Student: The target is a DUF5130 domain-containing protein: MPAGDAFTHDQLLDIERAVRHAETVSGLHFSVYVGGADSETRPFALELLNELPDPDRTVLVYVDPAGRRLEIVTGAAAKRQLSDQSAGLAALTMQTSFATGDLTGGLVTGIQQLGDHAHQAPLLHANEPHQQ

The starting antibody Fv, with its heavy chain (HC) and light chain (LC) each numbered sequentially, is: VH: DVHLQESGPGLVKPSQSLSLTCYVTGYSISKRYSWTWIRQFPGNKLEWMGYIKSNGKTAYNPSLKNRISITRDTSKNQFFLKLNSVTAEDTASYYCAANDFFRIFPKDYWGQGTTLTVSS VL: QIVLTQSPAIMSASPGEKVTLTCSASSTIGTHRLYWYQQKPGSSPKLWIYSTSNLASGVPARFSGSGSGTSYSLTISSLEAEDGASYFCHQIKSKPRTFGGGTKLEIK

The predicted pose of the binder on its target:
Amino acid sequence: MPAGDAFTHDQLLDIERAVRHAETVSGLHFSVYVGGADSETRPFALELLNELPDPDRTVLVYVDPAGRRLEIVTGAAAKRQLSDQSAGLAALTMQTSFATGDLTGGLVTGIQQLGDHAHQAPLLHANEPHQQ
Amino acid sequence: DVHLQESGPGLVKPSQSLSLTCYVTGYSISKRYSWTWIRQFPGNKLEWMGYIKSNGKTAYNPSLKNRISITRDTSKNQFFLKLNSVTAEDTASYYCAANDFFRIFPKDYWGQGTTLTVSS
Amino acid sequence: QIVLTQSPAIMSASPGEKVTLTCSASSTIGTHRLYWYQQKPGSSPKLWIYSTSNLASGVPARFSGSGSGTSYSLTISSLEAEDGASYFCHQIKSKPRTFGGGTKLEIK
């Protein structure tokens, strides 16, 4: 993590709460990394993902506030529950909030969207009362 | 709220194997974390020994290669350390731990440690 | 393997003093992969500072961490008696994950 003041303690708690909710509704693991990287952000994020305890079932949200970079990387099993289109929509939500200076709000809302879109993929296929 | 407790024989003779059990409560060892063994020598030096991940994959300190084995029994929610061919240099306090360092709030839970002495 | 060197092994300081503990690495680590632990006698090590500069839960604000590359430090802005402990740096950039030899901070 770059300079330790990217988020206040309360902001970190809000992000952790969003992570726990997303994990509960999706059954996937979520991890958030905030910090600087070299110029190759996506390869770096993939390297971090592969070091996690269960990479295949993990969604990693990588944010570099100083470099204004965002990556969402997913394991192979997680991709079955979270489409590239859904991840892209969440990334857009995050980028929009980041552009206004609201890192916390972007992460909270974006993580909630990721969790909701990954929620009960078999239920979504079997019964879709709300076509997205 | 992950709780870890080490258990072992306390004393092992040179050339034998040491075996330790980590009893885990409050969380399933198959859901998350790296389930890790660390030891602390007399003189306070800490050595990372290795882990078994929640997905079952292991990694070991190369200095212990060919002597170390970390396994688990998910039905008992326990994981194990076996260290073969011990010498007096293996005398240490042994800790089990659960960690996940790449979250925005890292999780790092340690047991209380158990001392193991290798002596004839 | 990345060797972490902490010097001195023992440091003494009085309450109210500013204390800086150092950790040198044999190769570049990265700020997100450098951690500090506090250990009091009879207890297991406790995560104290993560990713170089972030305080773990419950750590007093007088503690701070900084560094990059091969040089890292933990600073206590105004020492208190309860800060007497051993402090270890720890890296998770490469396997084996390694700890520094520790600095024992004694309160005078």

Tutor: All structures and changes in binding here are predictions, not measurements.

Student: What does HC R32→K do?

Tutor: Predicted binding is essentially unchanged. In CDR-H1, lysine keeps arginine's salt bridge to target E23 and its packing against H29. The hydrogen bond to the target's F30 backbone goes, while HC F102 gains a backbone hydrogen bond to target S31. Either positive side chain seems to serve, and the starting design remains the incumbent.

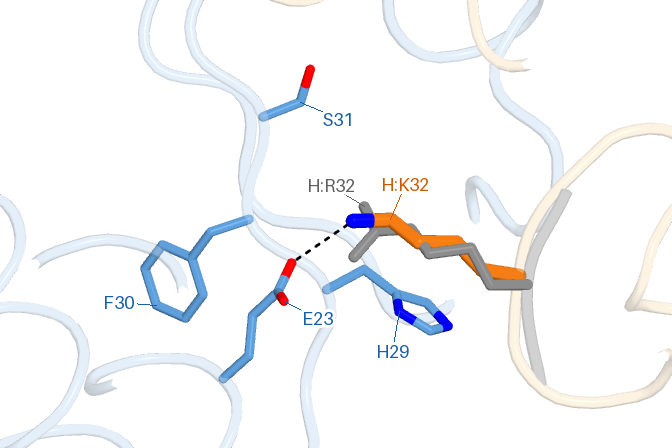
HC R32→K near target E23, H29, F30 and S31, with the old side chain gray, the new one orange and target residues blue. The close-ups each come from a single predicted structure, whose polar contacts are dashed; a bond that most other predictions lack is treated as absent in the text.

Student: And HC S54→Y + HC N99→I + LC S53→E?

Tutor: That gives a large predicted loss. The original residues are all small, polar and peripheral: HC S54 and HC N99 graze the target's P53 loop, and LC S53 grazes target P2 and G4. Larger replacements may not fit, but the candidate has no reliable pose to confirm that.

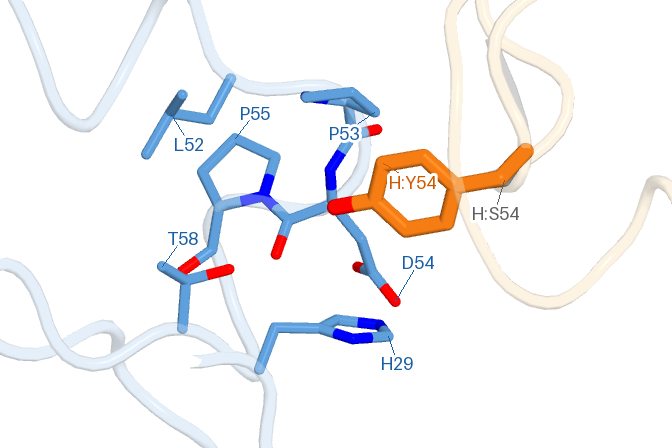
HC S54→Y laid onto the incumbent's pose, near target L52, P53, D54 and P55.

Student: What about HC S54→Y + HC N99→Q + LC S53→D?

Tutor: This is predicted to impair binding, though less severely. Glutamine keeps the amide at HC 99 and aspartate is shorter than glutamate, which may be gentler. The pose is again uncertain, so the shared tyrosine is only a suspect.

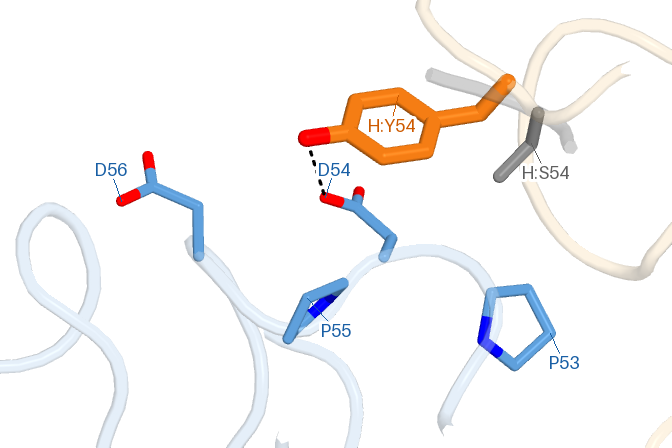
HC S54→Y beside target P53, D54, P55 and D56.

Student: How does HC R103→K + HC I104→V + LC I92→N fare?

Tutor: Predicted binding is reduced. In the incumbent's CDR-H3, R103 forms salt bridges with target E16 and E23, while I104 packs against target F7, L12, I15 and V32 and pairs backbones with V32. LC I92 only brushes target E51. Shortening both HC residues could loosen their hold, but without a dependable pose that is conjecture.

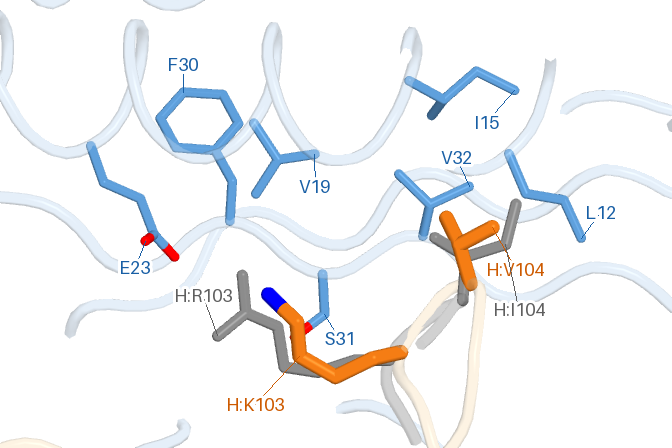
HC R103→K + HC I104→V among target L12, I15, E23 and V32.

Student: What happens with HC S54→K + LC S51→N?

Tutor: It is a predicted loss, with no trustworthy pose. Lysine might seem suited to nearby target D54, yet this is another unfavorable candidate with a long side chain at HC 54. LC S51 has no stable target contact, though replacing it could matter indirectly.

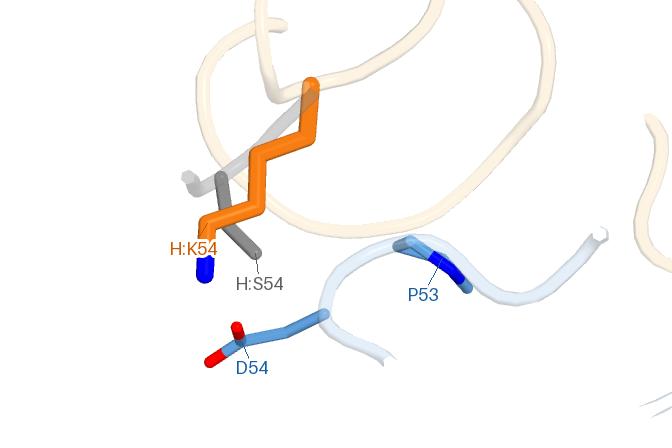
HC S54→K next to target P53 and D54.

Student: And HC N55→I + HC F102→S + HC F105→Y?

Tutor: These are predicted to impair binding. In the incumbent, HC N55 hydrogen-bonds to the target's P53 backbone, HC F102 rests on target L48, E51 and L52, and HC F105 lies along helix residues L12, L13 and E16. Stripping one ring and adding a hydroxyl to the other plausibly weakens hydrophobic packing, but the new pose is unresolved.

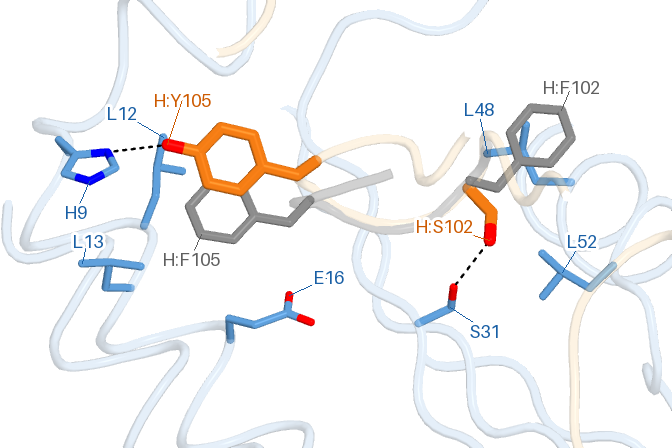
HC F102→S + HC F105→Y with target L12, L13, E16, L48 and L52.

Student: What about HC K53→N + HC N55→S + HC F105→M?

Tutor: Predicted binding is about the same, so the incumbent stays. HC N53 still packs on target P53, and its hydrogen bond moves from the L52 backbone to that of P53, perhaps replacing the one lost at HC 55. Methionine keeps target L13 and E16 but loses L12. A flexible hydrophobic side chain appears tolerable there, at least in this combination.

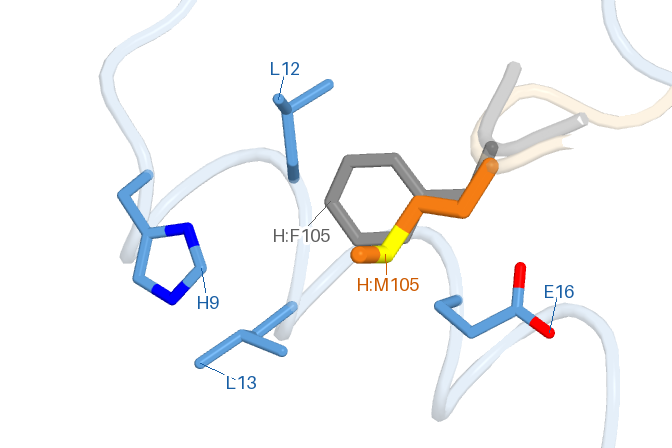
HC F105→M alongside target H9, L12, L13 and E16.

Student: What does HC S34→N do alone?

Tutor: It is predicted to improve binding, and becomes the incumbent. Serine in this CDR-H1 position just reaches target P53, and asparagine lightly touches E51 as well. The longer amide may fill the edge of the interface better, though such faint contacts don't fully explain the gain.

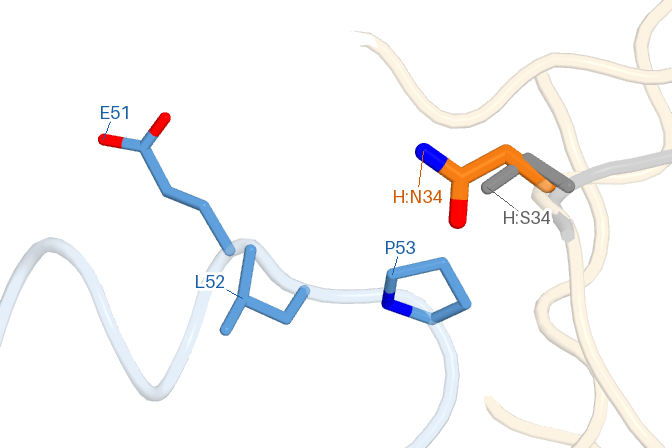
HC S34→N near target E51, L52 and P53.

Student: How about HC I104→H + LC T31→F?

Tutor: Predicted binding is sharply reduced. Histidine hydrogen-bonds to target E16 and the V32 backbone and touches F7, but gives up isoleucine's packing on L12, I15 and V32. Its neighbor HC F105 loses target H9, L13 and E16. LC F31 makes new contacts with target G36 and D38, and LC R97 pairs with target E51. I infer that these cannot repay the lost hydrophobic packing, for which a polar ring is poorly suited.

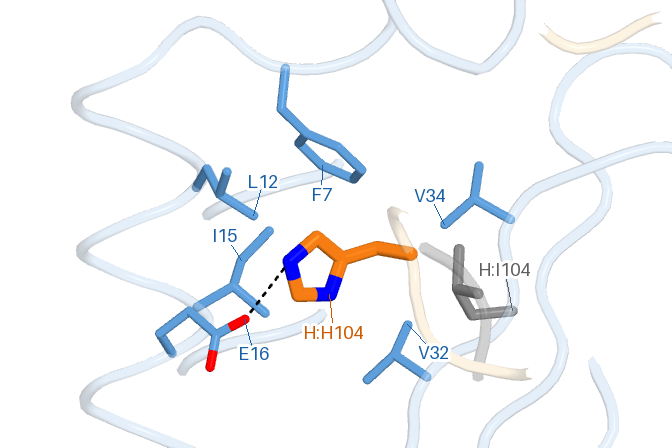
HC I104→H, with the old binder laid onto the new pose, among target F7, L12, I15, E16 and V32.

Student: And HC Y33→F + HC I104→V?

Tutor: Predicted binding is improved, and both are carried forward. Valine keeps aliphatic packing on target L12, I15 and E16, though it loses V32. HC 33 only skims target P53, with or without its hydroxyl. Hydrogen bonds from HC K31 to target H29 and from HC S54 to target P53 disappear. The contacts don't account for the gain, and neither substitution can claim it alone.

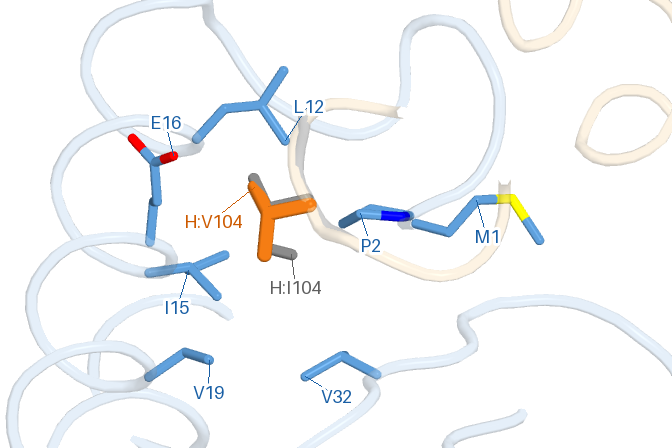
HC I104→V amid target L12, I15, E16 and V32.

Student: What does LC K93→R do?

Tutor: Predicted binding is effectively unchanged, and the substitution is not kept. In CDR-L3, lysine hardly reaches target D38, whereas arginine forms a salt bridge with it. Such a pair may add little if it stays exposed to water.

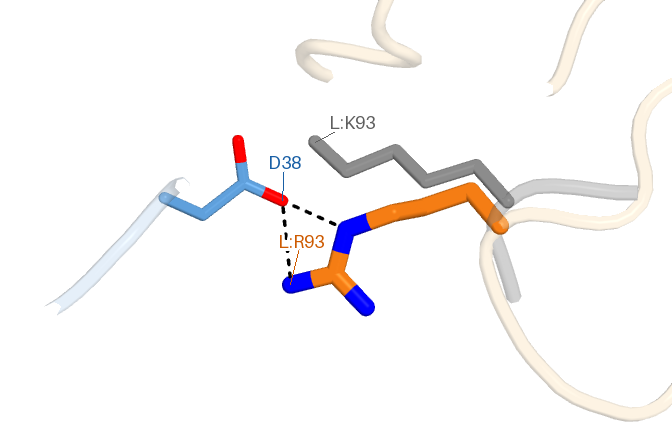
LC K93→R beside target D38.

Student: And HC D100→N + LC K93→R?

Tutor: The predicted loss is large. HC 100 still packs on target P53, LC R93 has no lasting contact, and HC R32 loses a hydrogen bond to target S31, although HC R103 gains a salt bridge to target E16. Since the arginine substitution alone is neutral, suspicion falls on removing the aspartate's charge. It may help organize CDR-H3, but the contacts don't show this.

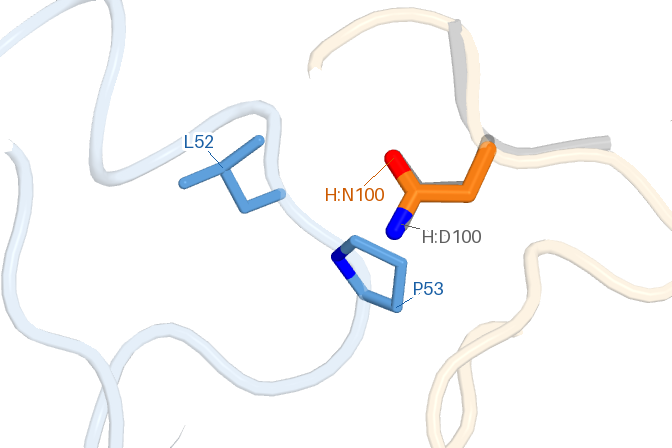
HC D100→N near target L52 and P53.

Student: What about HC V104→I + LC R33→F + LC K93→R?

Tutor: This is a predicted gain and the new incumbent. The restored isoleucine regains target V32 and adds P2. In CDR-L1, position 33 trades a salt bridge with target E51 for packing on F44 and L48, a hydrophobic helix face that should suit phenylalanine. LC R93 now pairs with target E47, and LC H32 gains hydrogen bonds to the target backbone at M1, A3 and V34. HC F102 lets go of target L48, and HC R32 of the F30 backbone. The credit belongs to the combination.

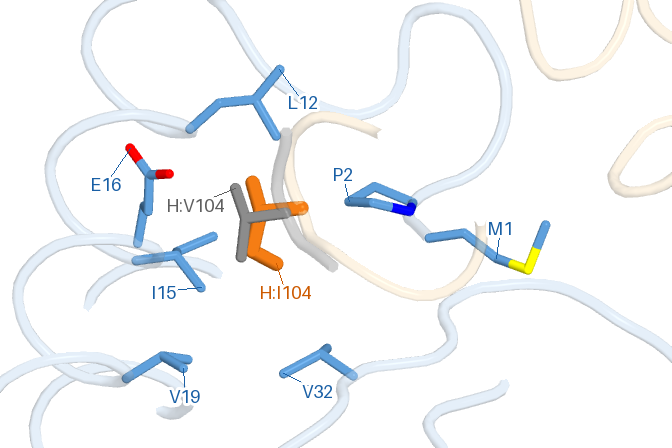
HC V104→I among target P2, L12, I15, E16 and V32.

Student: How does HC S54→A fare?

Tutor: It is predicted to impair binding. Both residues make only glancing contact with target P53, and HC F102 even regains target L48, so the contacts offer no explanation. Bulk cannot be the whole story at HC 54. Serine's hydroxyl may support CDR-H2 or its fit against the target loop.

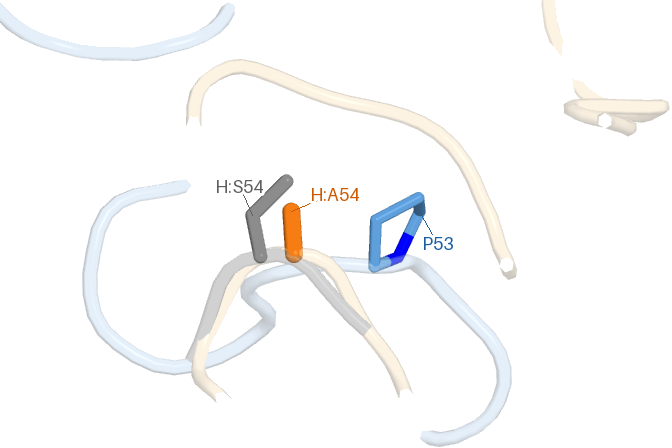
HC S54→A next to target P53.

Student: And HC S30→T + HC T58→I + HC R103→E?

Tutor: Predicted binding is reduced. HC 30 and 58 make no consistent target contact before or after. HC R103 only grazes target M1 in this incumbent, while glutamate hydrogen-bonds to target S31 and packs against it. Yet HC I104 loses target E16, and LC H32 loses its bonds to target M1 and A3. A negative charge near the target's glutamates may unsettle the fit.

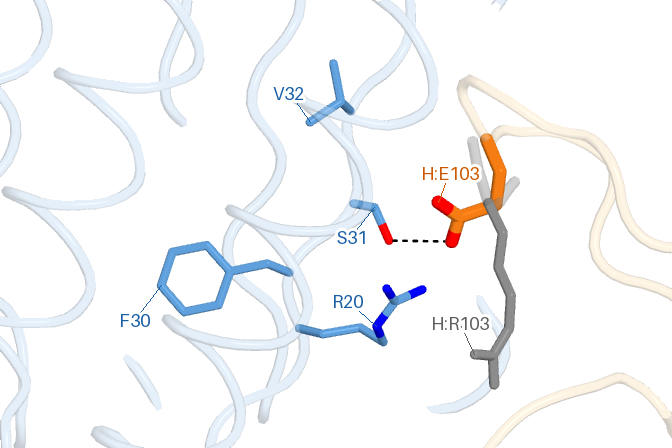
HC R103→E near target R20, F30, S31 and V32.

Student: What about HC D100→N + HC R103→E?

Tutor: Again there is a predicted loss. HC N100 stays on target P53 and HC E103 bonds to target S31. HC F102 picks up target Y33 and L48, but the same HC I104 and LC H32 contacts vanish. That repetition points toward the glutamate, although HC D100→N is already suspect.

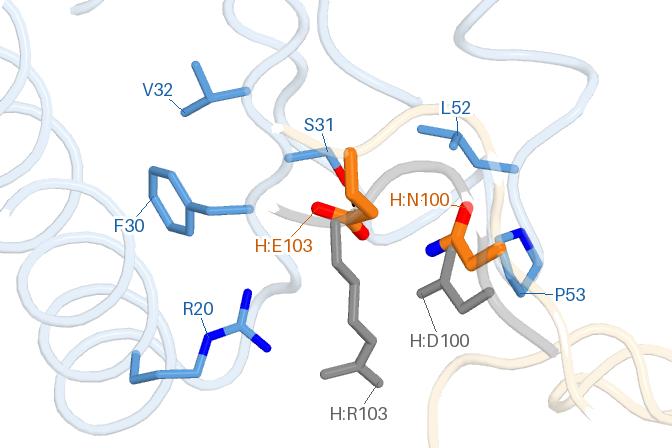
HC D100→N + HC R103→E with target R20, S31, L52 and P53.

Student: And HC K31→D + HC F101→H + HC R103→E?

Tutor: This is predicted to impair binding greatly. HC D31 gains a backbone hydrogen bond to target H29 and HC E103 again meets target S31, while HC 101 loses its light touch on target M1. HC I104 loses target E16, HC F105 loses target H9 and L13, and HC R32 sits near the like charge of target R20. Poorer helix packing and repulsion could both contribute.

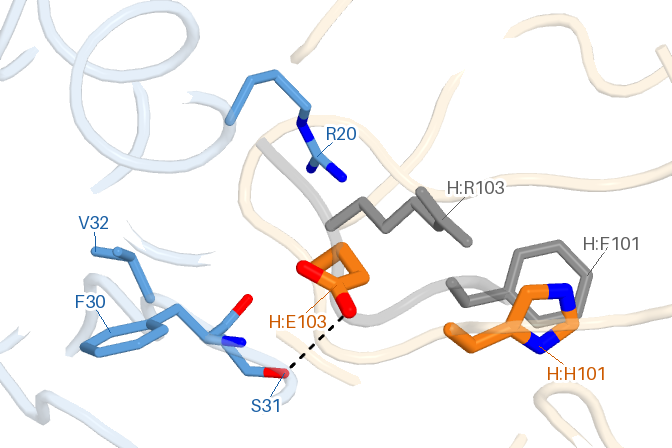
HC F101→H + HC R103→E near target R20, F30, S31 and V32.

Student: Which design comes out best overall?

Tutor: The incumbent carrying HC Y33→F + HC S34→N + LC R33→F + LC K93→R, with HC 104 back at isoleucine. It has a confidently modelled interface and a large predicted gain over the start: VH: DVHLQESGPGLVKPSQSLSLTCYVTGYSISKRFNWTWIRQFPGNKLEWMGYIKSNGKTAYNPSLKNRISITRDTSKNQFFLKLNSVTAEDTASYYCAANDFFRIFPKDYWGQGTTLTVSS VL: QIVLTQSPAIMSASPGEKVTLTCSASSTIGTHFLYWYQQKPGSSPKLWIYSTSNLASGVPARFSGSGSGTSYSLTISSLEAEDGASYFCHQIRSKPRTFGGGTKLEIK

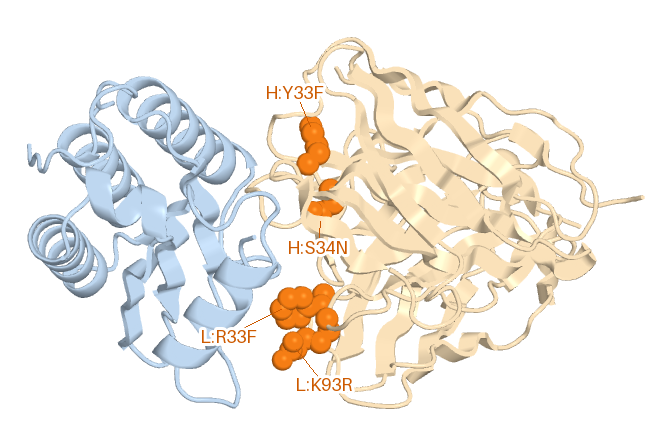
The final complex, with the target pale blue, the binder pale orange and side chains that differ from the start as orange spheres.

Student: So what does this target want from a binder?

Tutor: The predictions favor a hydrophobic center. That means isoleucine or valine at HC 104 against target L12 and I15, phenylalanine or perhaps methionine at HC 105 along the same helix, and phenylalanines at HC 102 by target L52 and at LC 33 on target F44 and L48.

Around it, they favor positive side chains facing glutamates: HC R32 with target E23, LC R93 with E47 and LC K95 with E51. LC H32 and HC K53 supply hydrogen bonds to the target backbone. Near target P53, they favor keeping HC N34, S54 and D100, however modest their contacts look.

They disfavor replacing HC S54 and, with less certainty because other substitutions come along, neutralizing HC D100 or placing histidine at HC 104 or glutamate at HC 103. Above all, they argue against buying new polar contacts at the cost of packing on the target's L12 helix.